Designing a minibinder against a ToxN/AbiQ family toxin

The target is a ToxN/AbiQ family toxin of a type III toxin-antitoxin system from Pasteurellaceae.

Target sequence: MASNTLELYYIDDEYIRFLKQAGNNGVENNYAKADNQKPYLGVVLVVNTYKYFAPLSSPKAKYERMADSNPTVFKIIKGKDKKLLGVVRLNNMIPAPDTVLSRIEVNSISNQGYKNLLLSQRRIILSNAGRIQRKAEIMYDLVVNKKNEFYCKLSNNFSELEKSSDNYTKLESSE

Starting binder sequence: NIDEAIRVIRRLMREVVELFDALEDASEGDGDDISDEVDDAEMDLSNIYARLDEILEELERRQ

Predicted structure:
């Protein structure tokens, strides 16, 4: 099913560990020893039955200077001030079944600073949903279809992730 | 001329890939101590590559 609206999600730690153990080394940890979980943005891309989710990262100076044409990230920029609030890391997007997703209830977050950051990011993300989704398509195409040598090195192996995700789903069904 | 500029840009893009490989090879022997610095350098390389690709696309439009 295609998503009409981008939302923020946590992804189950068990699923993340499963993908990494299958050899998907680019999949990021879910802050395994902290109470915080990494937020993901999705659905940024639908390919066949696979729905893709991209991790959000904190702003860093190097992201500010990146070209808008760089397909690996989407910069979350507050338009009035041109302030970077974070990036959507499209090269690290992963497919995930609905069963491993938990929608983030931003209004329930107790840390006020973090809550305000996520609210601001979400507003900008929703205003740019088409651009984010188009960039995710470009990122996927560069890796899967064009097999661009450089972007393949920088990005998750989306085809291998899809196989791993299918295997996870099969194990869930056999329970 | 445009053809020569295209050849030079493509060569530079290949050299970026070679540098990325060299950074990966250098970091494998050192464990995790320099992984953040290597990650930052690799991100810089991705931006350089994207800028070169922009130039390449513009030159190809002019042919």
């Amino acid at each position: 099913m295609a998503s009409n609206t981008l939302e923020l999600y946590y992804i189950d730690d068990e699923y993340i560990r499963f993908l990494k153990q299958a050899g998907n080394n680019g999949v990021e940890n879910n802050y395994a020893k902290a109470d915080n979980q990494k937020p993901y943005l999705g659905v940024v891309l639908v390919v066949n039955t696979y729905k893709y989710f991209a991790p959000l990262s904190s702003p860093k100076a190097k992201y500010e200077r990146m070209a808008d044409s760089n397909p690996t990230v989407f910069k979350i920029i507050k338009g009035k001030d041109k302030k970077l609030l974070g990036v959507v890391r499209l090269n690290n997007m992963i497919p995930a079944p609905d069963t491993v997703l938990s929608r983030i209830e931003v209004n329930s977050i107790s840390n006020q600073g973090y809550k305000n950051l996520l609210l601001s990011q979400r507003r900008i993300i929703l205003s740019n949903a088409g651009r984010i989704q188009r960039k995710a398509e470009i990122m996927y195409d560069l890796v899967v279809n064009k097999k661009n040598e450089f972007y393949c090195k920088l990005s998750n192996n989306f085809s291998e992730l899809e196989k791993s995700s299918d295997n996870y789903t099969k194990l869930e069904s056999s329970e | 001329n445009i053809d020569e500029a295209i050849r030079v840009i493509r060569r530079l893009m290949r050299e970026v890939v070679e540098l990325f490989d060299a950074l990966e090879d250098a970091s494998e022997g050192d464990g995790d101590d320099i992984s953040d610095e290597v990650d930052d350098a690799e991100m810089d390389l991705s931006n350089i590559y994207a800028r070169l690709d922009e130039i390449l696309e513009e030159l190809e439009r002019r042919q």

All structures and binding changes described here are predictions of a computational model, not experimental observations.

1. Q: The first mutant swaps F to Y at position 20 and S to N at position 46. Binder F20 rests against target F150, K153 and L154, while binder S46 hydrogen-bonds to target N70 and touches F150 and L154. How does it compare with the start?

A: Predicted binding is much stronger, and this mutant becomes the incumbent, the design on which further swaps are made. Y20 keeps the same neighbors. N46 hydrogen-bonds to both target N70 and T72 and lies against M66 and L154, though binder D40 loses its salt bridge to target K62. The amide's added hydrogen bond may explain the gain, but neither swap is tested alone.

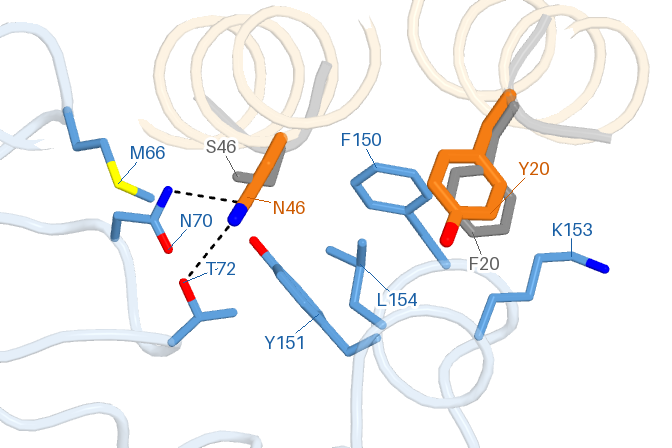
S to N at position 46 and F to Y at position 20, with old side chains gray, new ones orange, and target residues, including N70, T72 and F150, blue. Each close-up shows one of several predicted models, with close polar atoms joined by dashes; the text counts only contacts that most of the models share.

2. Q: What follows from R to Y at position 14 with N to T at position 46? Binder R14 has no stable target contact, whereas N46 bonds to target N70 and T72.

A: The mutant ranks far lower and is dropped. The model cannot place it reliably, so its contacts are unknown. Threonine may be too short to reach both of the amide's partners.

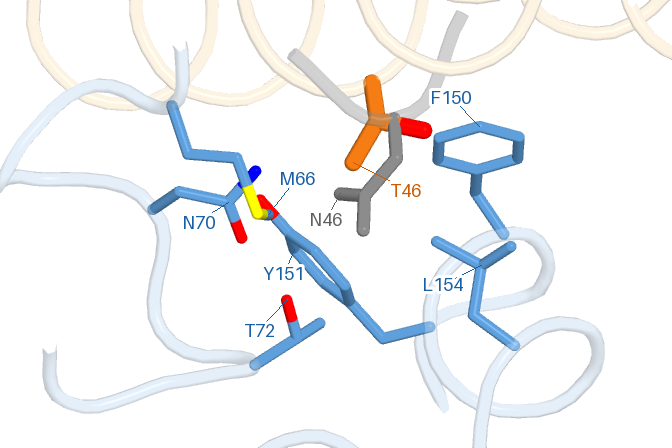
N to T at position 46, near target M66, N70 and T72.

3. Q: Binder V17 sits against target E149, F150 and K153, and N46 links target N70 and T72. How do V to E at position 17 and N to V at position 46 fare?

A: They give a much poorer predicted binder with no dependable placement. Valine's side chain cannot hydrogen-bond, and glutamate brings negative charge toward target E149, so either could be responsible.

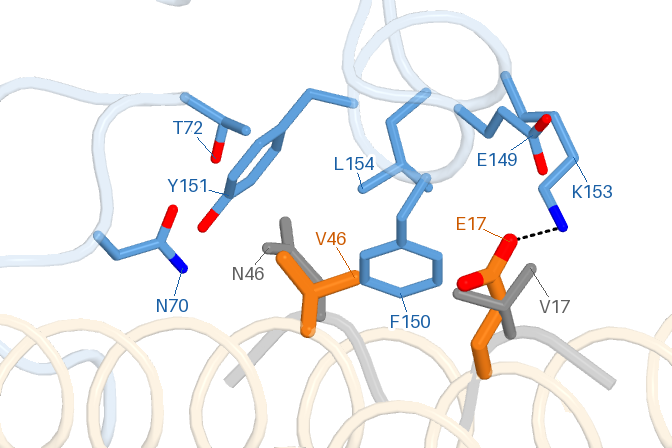
N to V at position 46 and V to E at position 17, with target N70, T72, E149 and F150.

4. Q: Consider N to W at position 47 and Y to L at position 49. Binder N47 bonds to the target backbone at R65 and A67 and touches M66. Binder Y49 bonds to target N148 and leans on F150 and Y151. What happens?

A: The pair is computed to be highly unfavorable, and no reliable complex emerges. Leucine lacks tyrosine's ring and hydroxyl, while tryptophan may crowd the target loop.

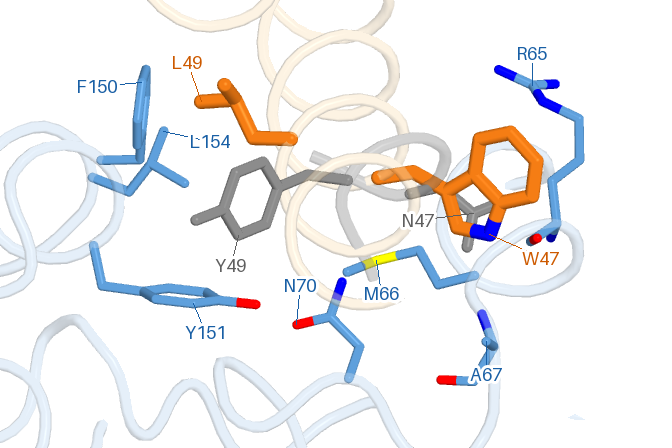
N to W at position 47 and Y to L at position 49, beside target R65, A67, F150 and Y151.

5. Q: Binder D21 forms a salt bridge with target K153 but lies near the like-charged E149, and binder N46 bonds to target N70 and T72. What comes of D to Q at position 21 with N to H at position 46?

A: Predicted binding is far weaker, with the binder's position uncertain. Glutamine gives up the salt bridge, and histidine, although polar, may not match asparagine's bonding geometry.

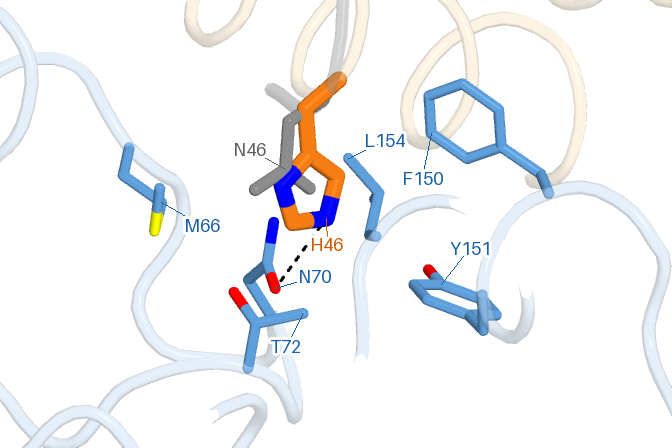
N to H at position 46, among target N70, T72 and L154.

6. Q: This mutant carries V to M at position 16 and Y to L at position 20. Both old residues contact target F150, and Y20 also meets target K153 and L154. Where does it rank?

A: It ranks lower, so the incumbent stays. L20 keeps tyrosine's neighbors, but M16 only grazes target F150. Binder N46 adds a backbone hydrogen bond with target N70, and binder D21 is no longer close to target E149. Looser packing around F150 may outweigh these apparent benefits.

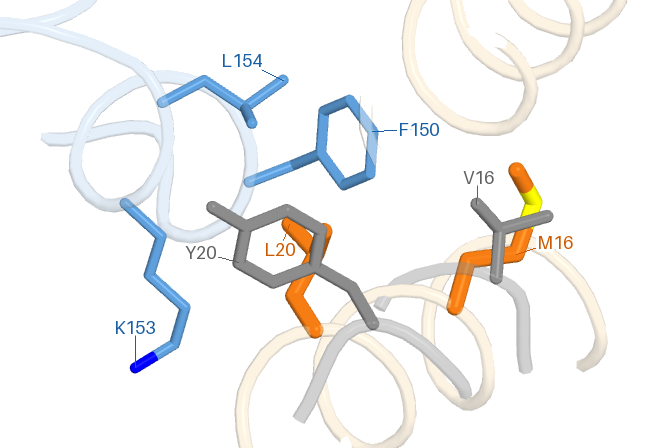
Y to L at position 20 and V to M at position 16, with target F150, K153 and L154.

7. Q: Binder Y20 covers target F150, K153 and L154, while binder L45 just brushes F150. What is the effect of Y to H at position 20 and L to F at position 45?

A: The result is a far poorer predicted binder, without a trustworthy bound structure. A smaller, more polar ring may suit this largely hydrophobic patch badly, or F45 may disturb nearby packing.

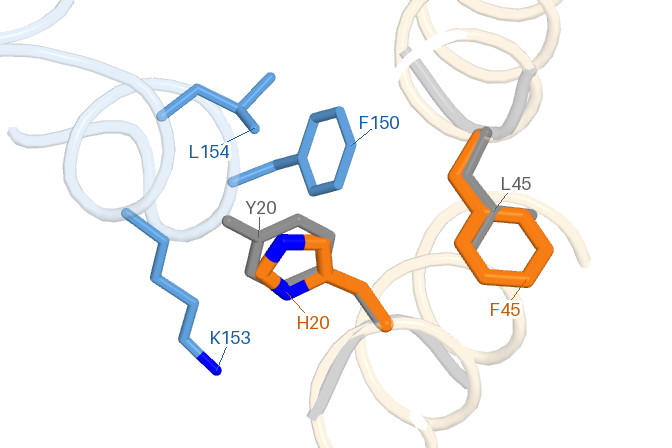
Y to H at position 20 and L to F at position 45, near target F150, K153 and L154.

8. Q: Take D to W at position 21, N to S at position 46 and N to K at position 47. The old residues engage target K153, target N70 and T72, and the target backbone at R65 and A67, respectively. How does predicted binding respond?

A: It is predicted to be much weaker, and the model settles on no clear arrangement. Tryptophan cannot keep the salt bridge, serine reached N70 but not T72 in the starting design, and lysine may be repelled by target R65.

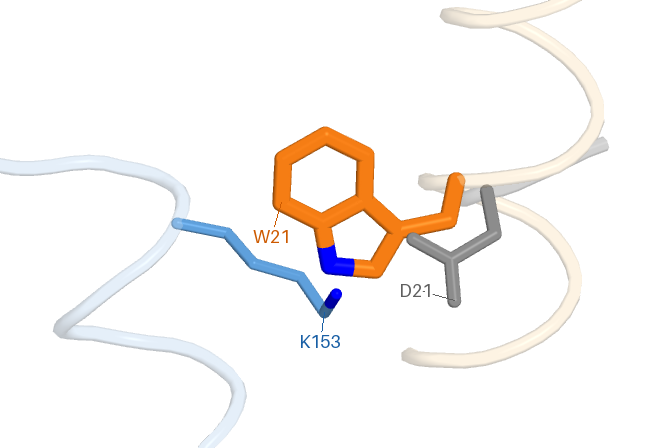
D to W at position 21 beside target K153, with the mutant overlaid on the earlier design's pose.

9. Q: The swaps are R to K at position 14, D to G at position 32 and A to H at position 50. Binder R14 and the loop residue D32 make no lasting target contact, and A50 touches target N70. What is the outcome?

A: The mutant ranks higher and becomes the incumbent. H50 nestles against target S69, N70 and P71, hydrogen-bonding to S69 and the N70 backbone. Binder D40 regains its bridge to target K62, while binder R51 and E54 stop packing against target A67 and S69, respectively. Since K14 and G32 make no stable contact, histidine's fit to the loop is the likeliest cause, though it is not isolated.

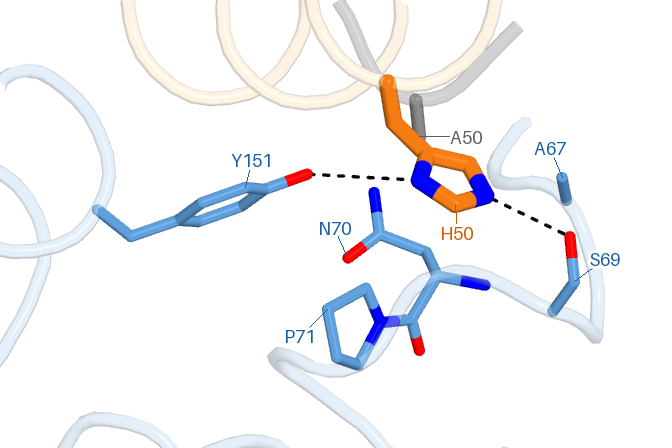
A to H at position 50, next to target S69, N70 and P71.

10. Q: Binder D21 pairs with target K153, and H50 lies along target S69, N70 and P71. What about D to W at position 21 with H to T at position 50?

A: These swaps are computed to be strongly unfavorable, leaving no credible docking. The salt bridge is forfeited, and threonine probably cannot span the loop as histidine does.

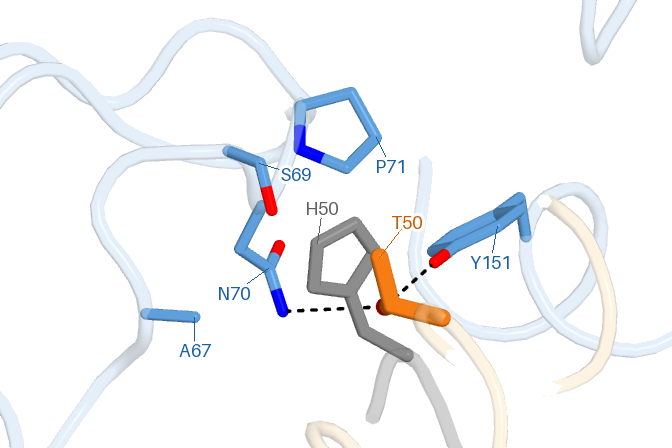
H to T at position 50, with target S69, N70 and P71.

11. Q: A mutant combines N to Y at position 47, Y to T at position 49 and H to Q at position 50. Binder N47 and H50 bond to the target stretch from R65 to N70, and Y49 contacts target N148, F150 and Y151. How does it do?

A: It ranks far below the incumbent, and its contacts cannot be assigned. Replacing these neighbors together plausibly disrupts hydrogen bonding and ring packing at once.

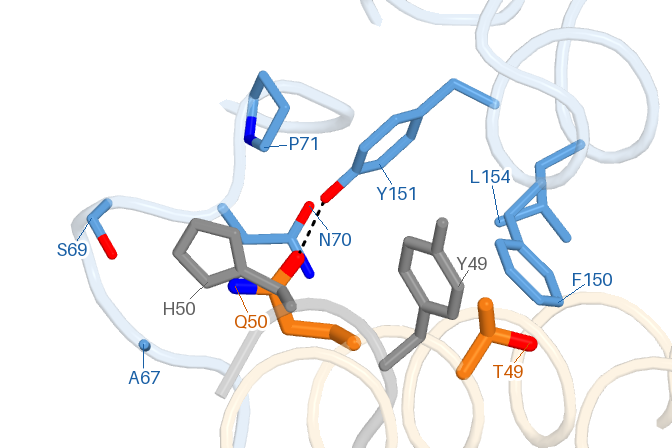
H to Q at position 50 and Y to T at position 49, near target S69, N70, F150 and Y151.

12. Q: Binder V17 and Y49 both press on target F150, and Y49 also bonds to target N148. What do V to N at position 17 and Y to V at position 49 do?

A: They make predicted binding much weaker, with no well-defined complex. Position 17 turns polar and position 49 loses its ring and hydroxyl, probably leaving F150 poorly covered.

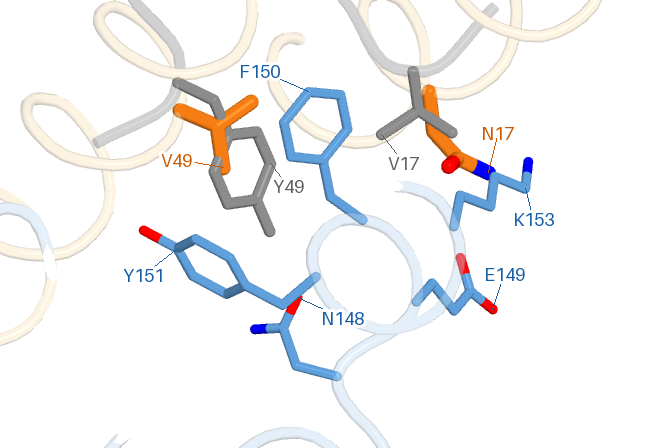
V to N at position 17 and Y to V at position 49, around target N148, F150 and K153.

13. Q: Binder M43 lies against target K62, Y63 and M66, and N47 bonds to the target backbone at R65 and A67. How do M to E at position 43 and N to E at position 47 compare?

A: They yield a better predicted binder, the new incumbent. E43 keeps only the K62 contact. E47 gives up the R65 bond, retains the A67 backbone bond, adds one to target N70 and touches M66 and A67. The new bond may help, as may negative charge near the target's basic K62 and R65, but the swaps' shares are unknown.

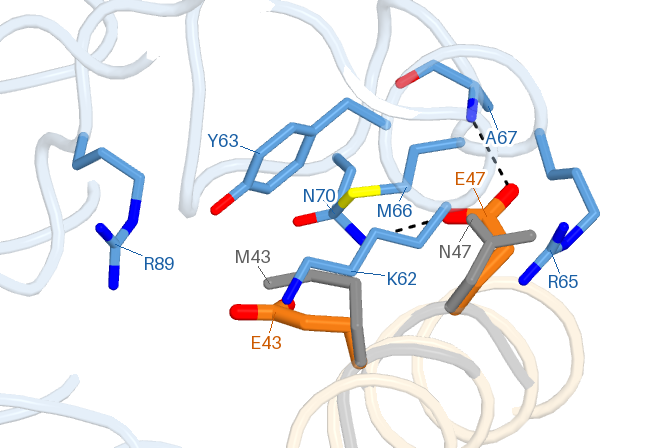
N to E at position 47 and M to E at position 43, with target K62, R65, A67 and N70.

14. Q: Now come D to E at position 21, E to R at position 43 and L to Q at position 45. Binder D21 pairs with target K153, E43 touches target K62, and L45 skims target F150. What results?

A: The mutant ranks much lower. E21 keeps the salt bridge but approaches the acidic target E149, and R43 lies against target Y63 and the like-charged K60. Q45 still hardly meets F150. Binder D39 and D44 gain bridges to target K60 and K62, respectively, while binder D40 loses its own. Charge repulsion is a plausible cause, and losing leucine might also loosen the binder's fold.

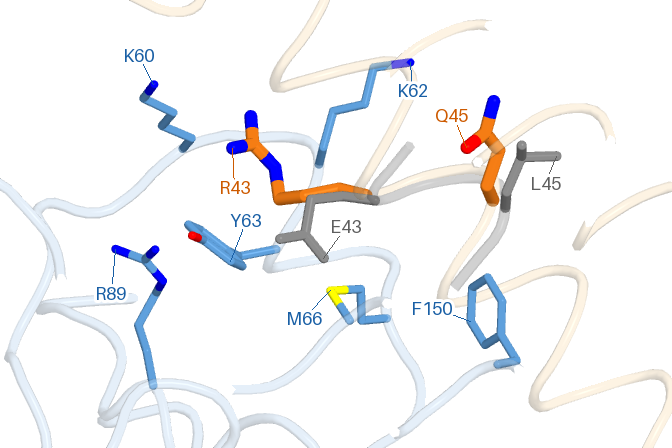
E to R at position 43 and L to Q at position 45, near target K60, Y63 and F150.

15. Q: Binder D39 scarcely reaches target K62, E47 bonds to target A67 and N70, and Y49 meets target N148, F150 and Y151. What is expected from D to E at position 39, E to Q at position 47 and Y to L at position 49?

A: The combination is computed to be very unfavorable and cannot be positioned with confidence. Mutants 4, 11 and 12 also replace Y49 and fare similarly, which implicates the tyrosine, although it never changes alone.

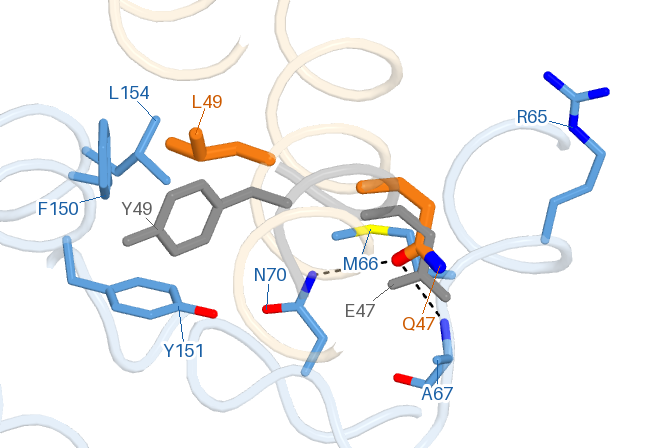
E to Q at position 47 and Y to L at position 49, beside target A67, N70, F150 and Y151.

16. Q: Neither V8 nor E58 of the binder touches the target consistently. Where do V to I at position 8 and E to A at position 58 leave the design?

A: It ranks about level, and the incumbent is kept. The new residues make no stable contact either, which probably explains the indifference.

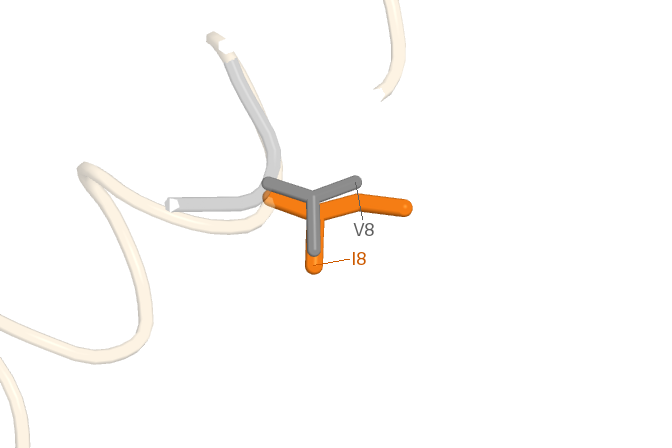
V to I at position 8, with no target residue near enough to draw.

17. Q: Binder L19 and D36 lack regular target contacts, while R51 bonds to the backbone of target R65. What follows from L to A at position 19, D to E at position 36 and R to E at position 51?

A: Predicted binding is essentially unchanged, and the swaps are not adopted. None of the new residues holds a target contact, suggesting that the R51 bond is dispensable.

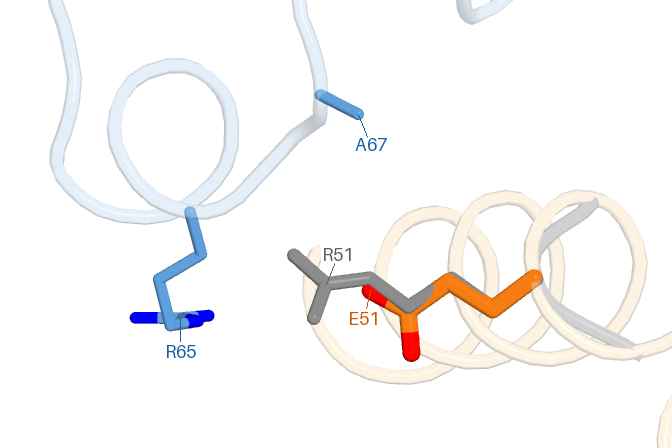
R to E at position 51, with target R65 and A67.

The best design overall is mutant 13, which carries forward the swaps of mutants 1 and 9 and ranks far higher than the start.

Final sequence: NIDEAIRVIRRLMKEVVELYDALEDASEGDGGDISDEVDDAEEDLNEIYHRLDEILEELERRQ

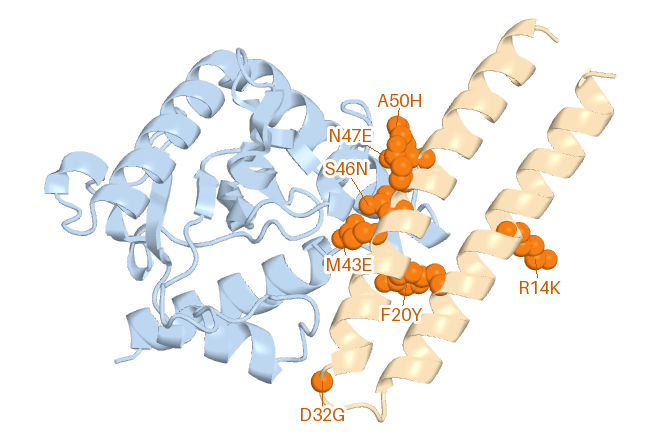
The final complex, with the target pale blue, the binder pale orange, and side chains that differ from the start as orange spheres.

The predictions favor a binder that surrounds target F150 with nonpolar and aromatic side chains: valines at positions 16 and 17, and tyrosines at 20 and 49. In the final model those tyrosines also hydrogen-bond to the target's K153 backbone and N148, respectively, and binder D21 adds a salt bridge to K153.

Along the target loop from M66 to T72, they favor polar side chains shaped to hydrogen-bond: asparagine at binder position 46, glutamate at 47 and histidine at 50. Acidic residues at binder positions 40, 43 and 44 complement target K62 and R65.

The predictions disfavor designs that replace binder N46 or Y49, make position 17 polar, put leucine or histidine at 20, remove the charge at 21, or place positive charge at 43 or 47. Positions 8, 19, 36, 51 and 58 appear to tolerate the swaps tried. Because every mutant combines swaps, each single-position preference remains an inference.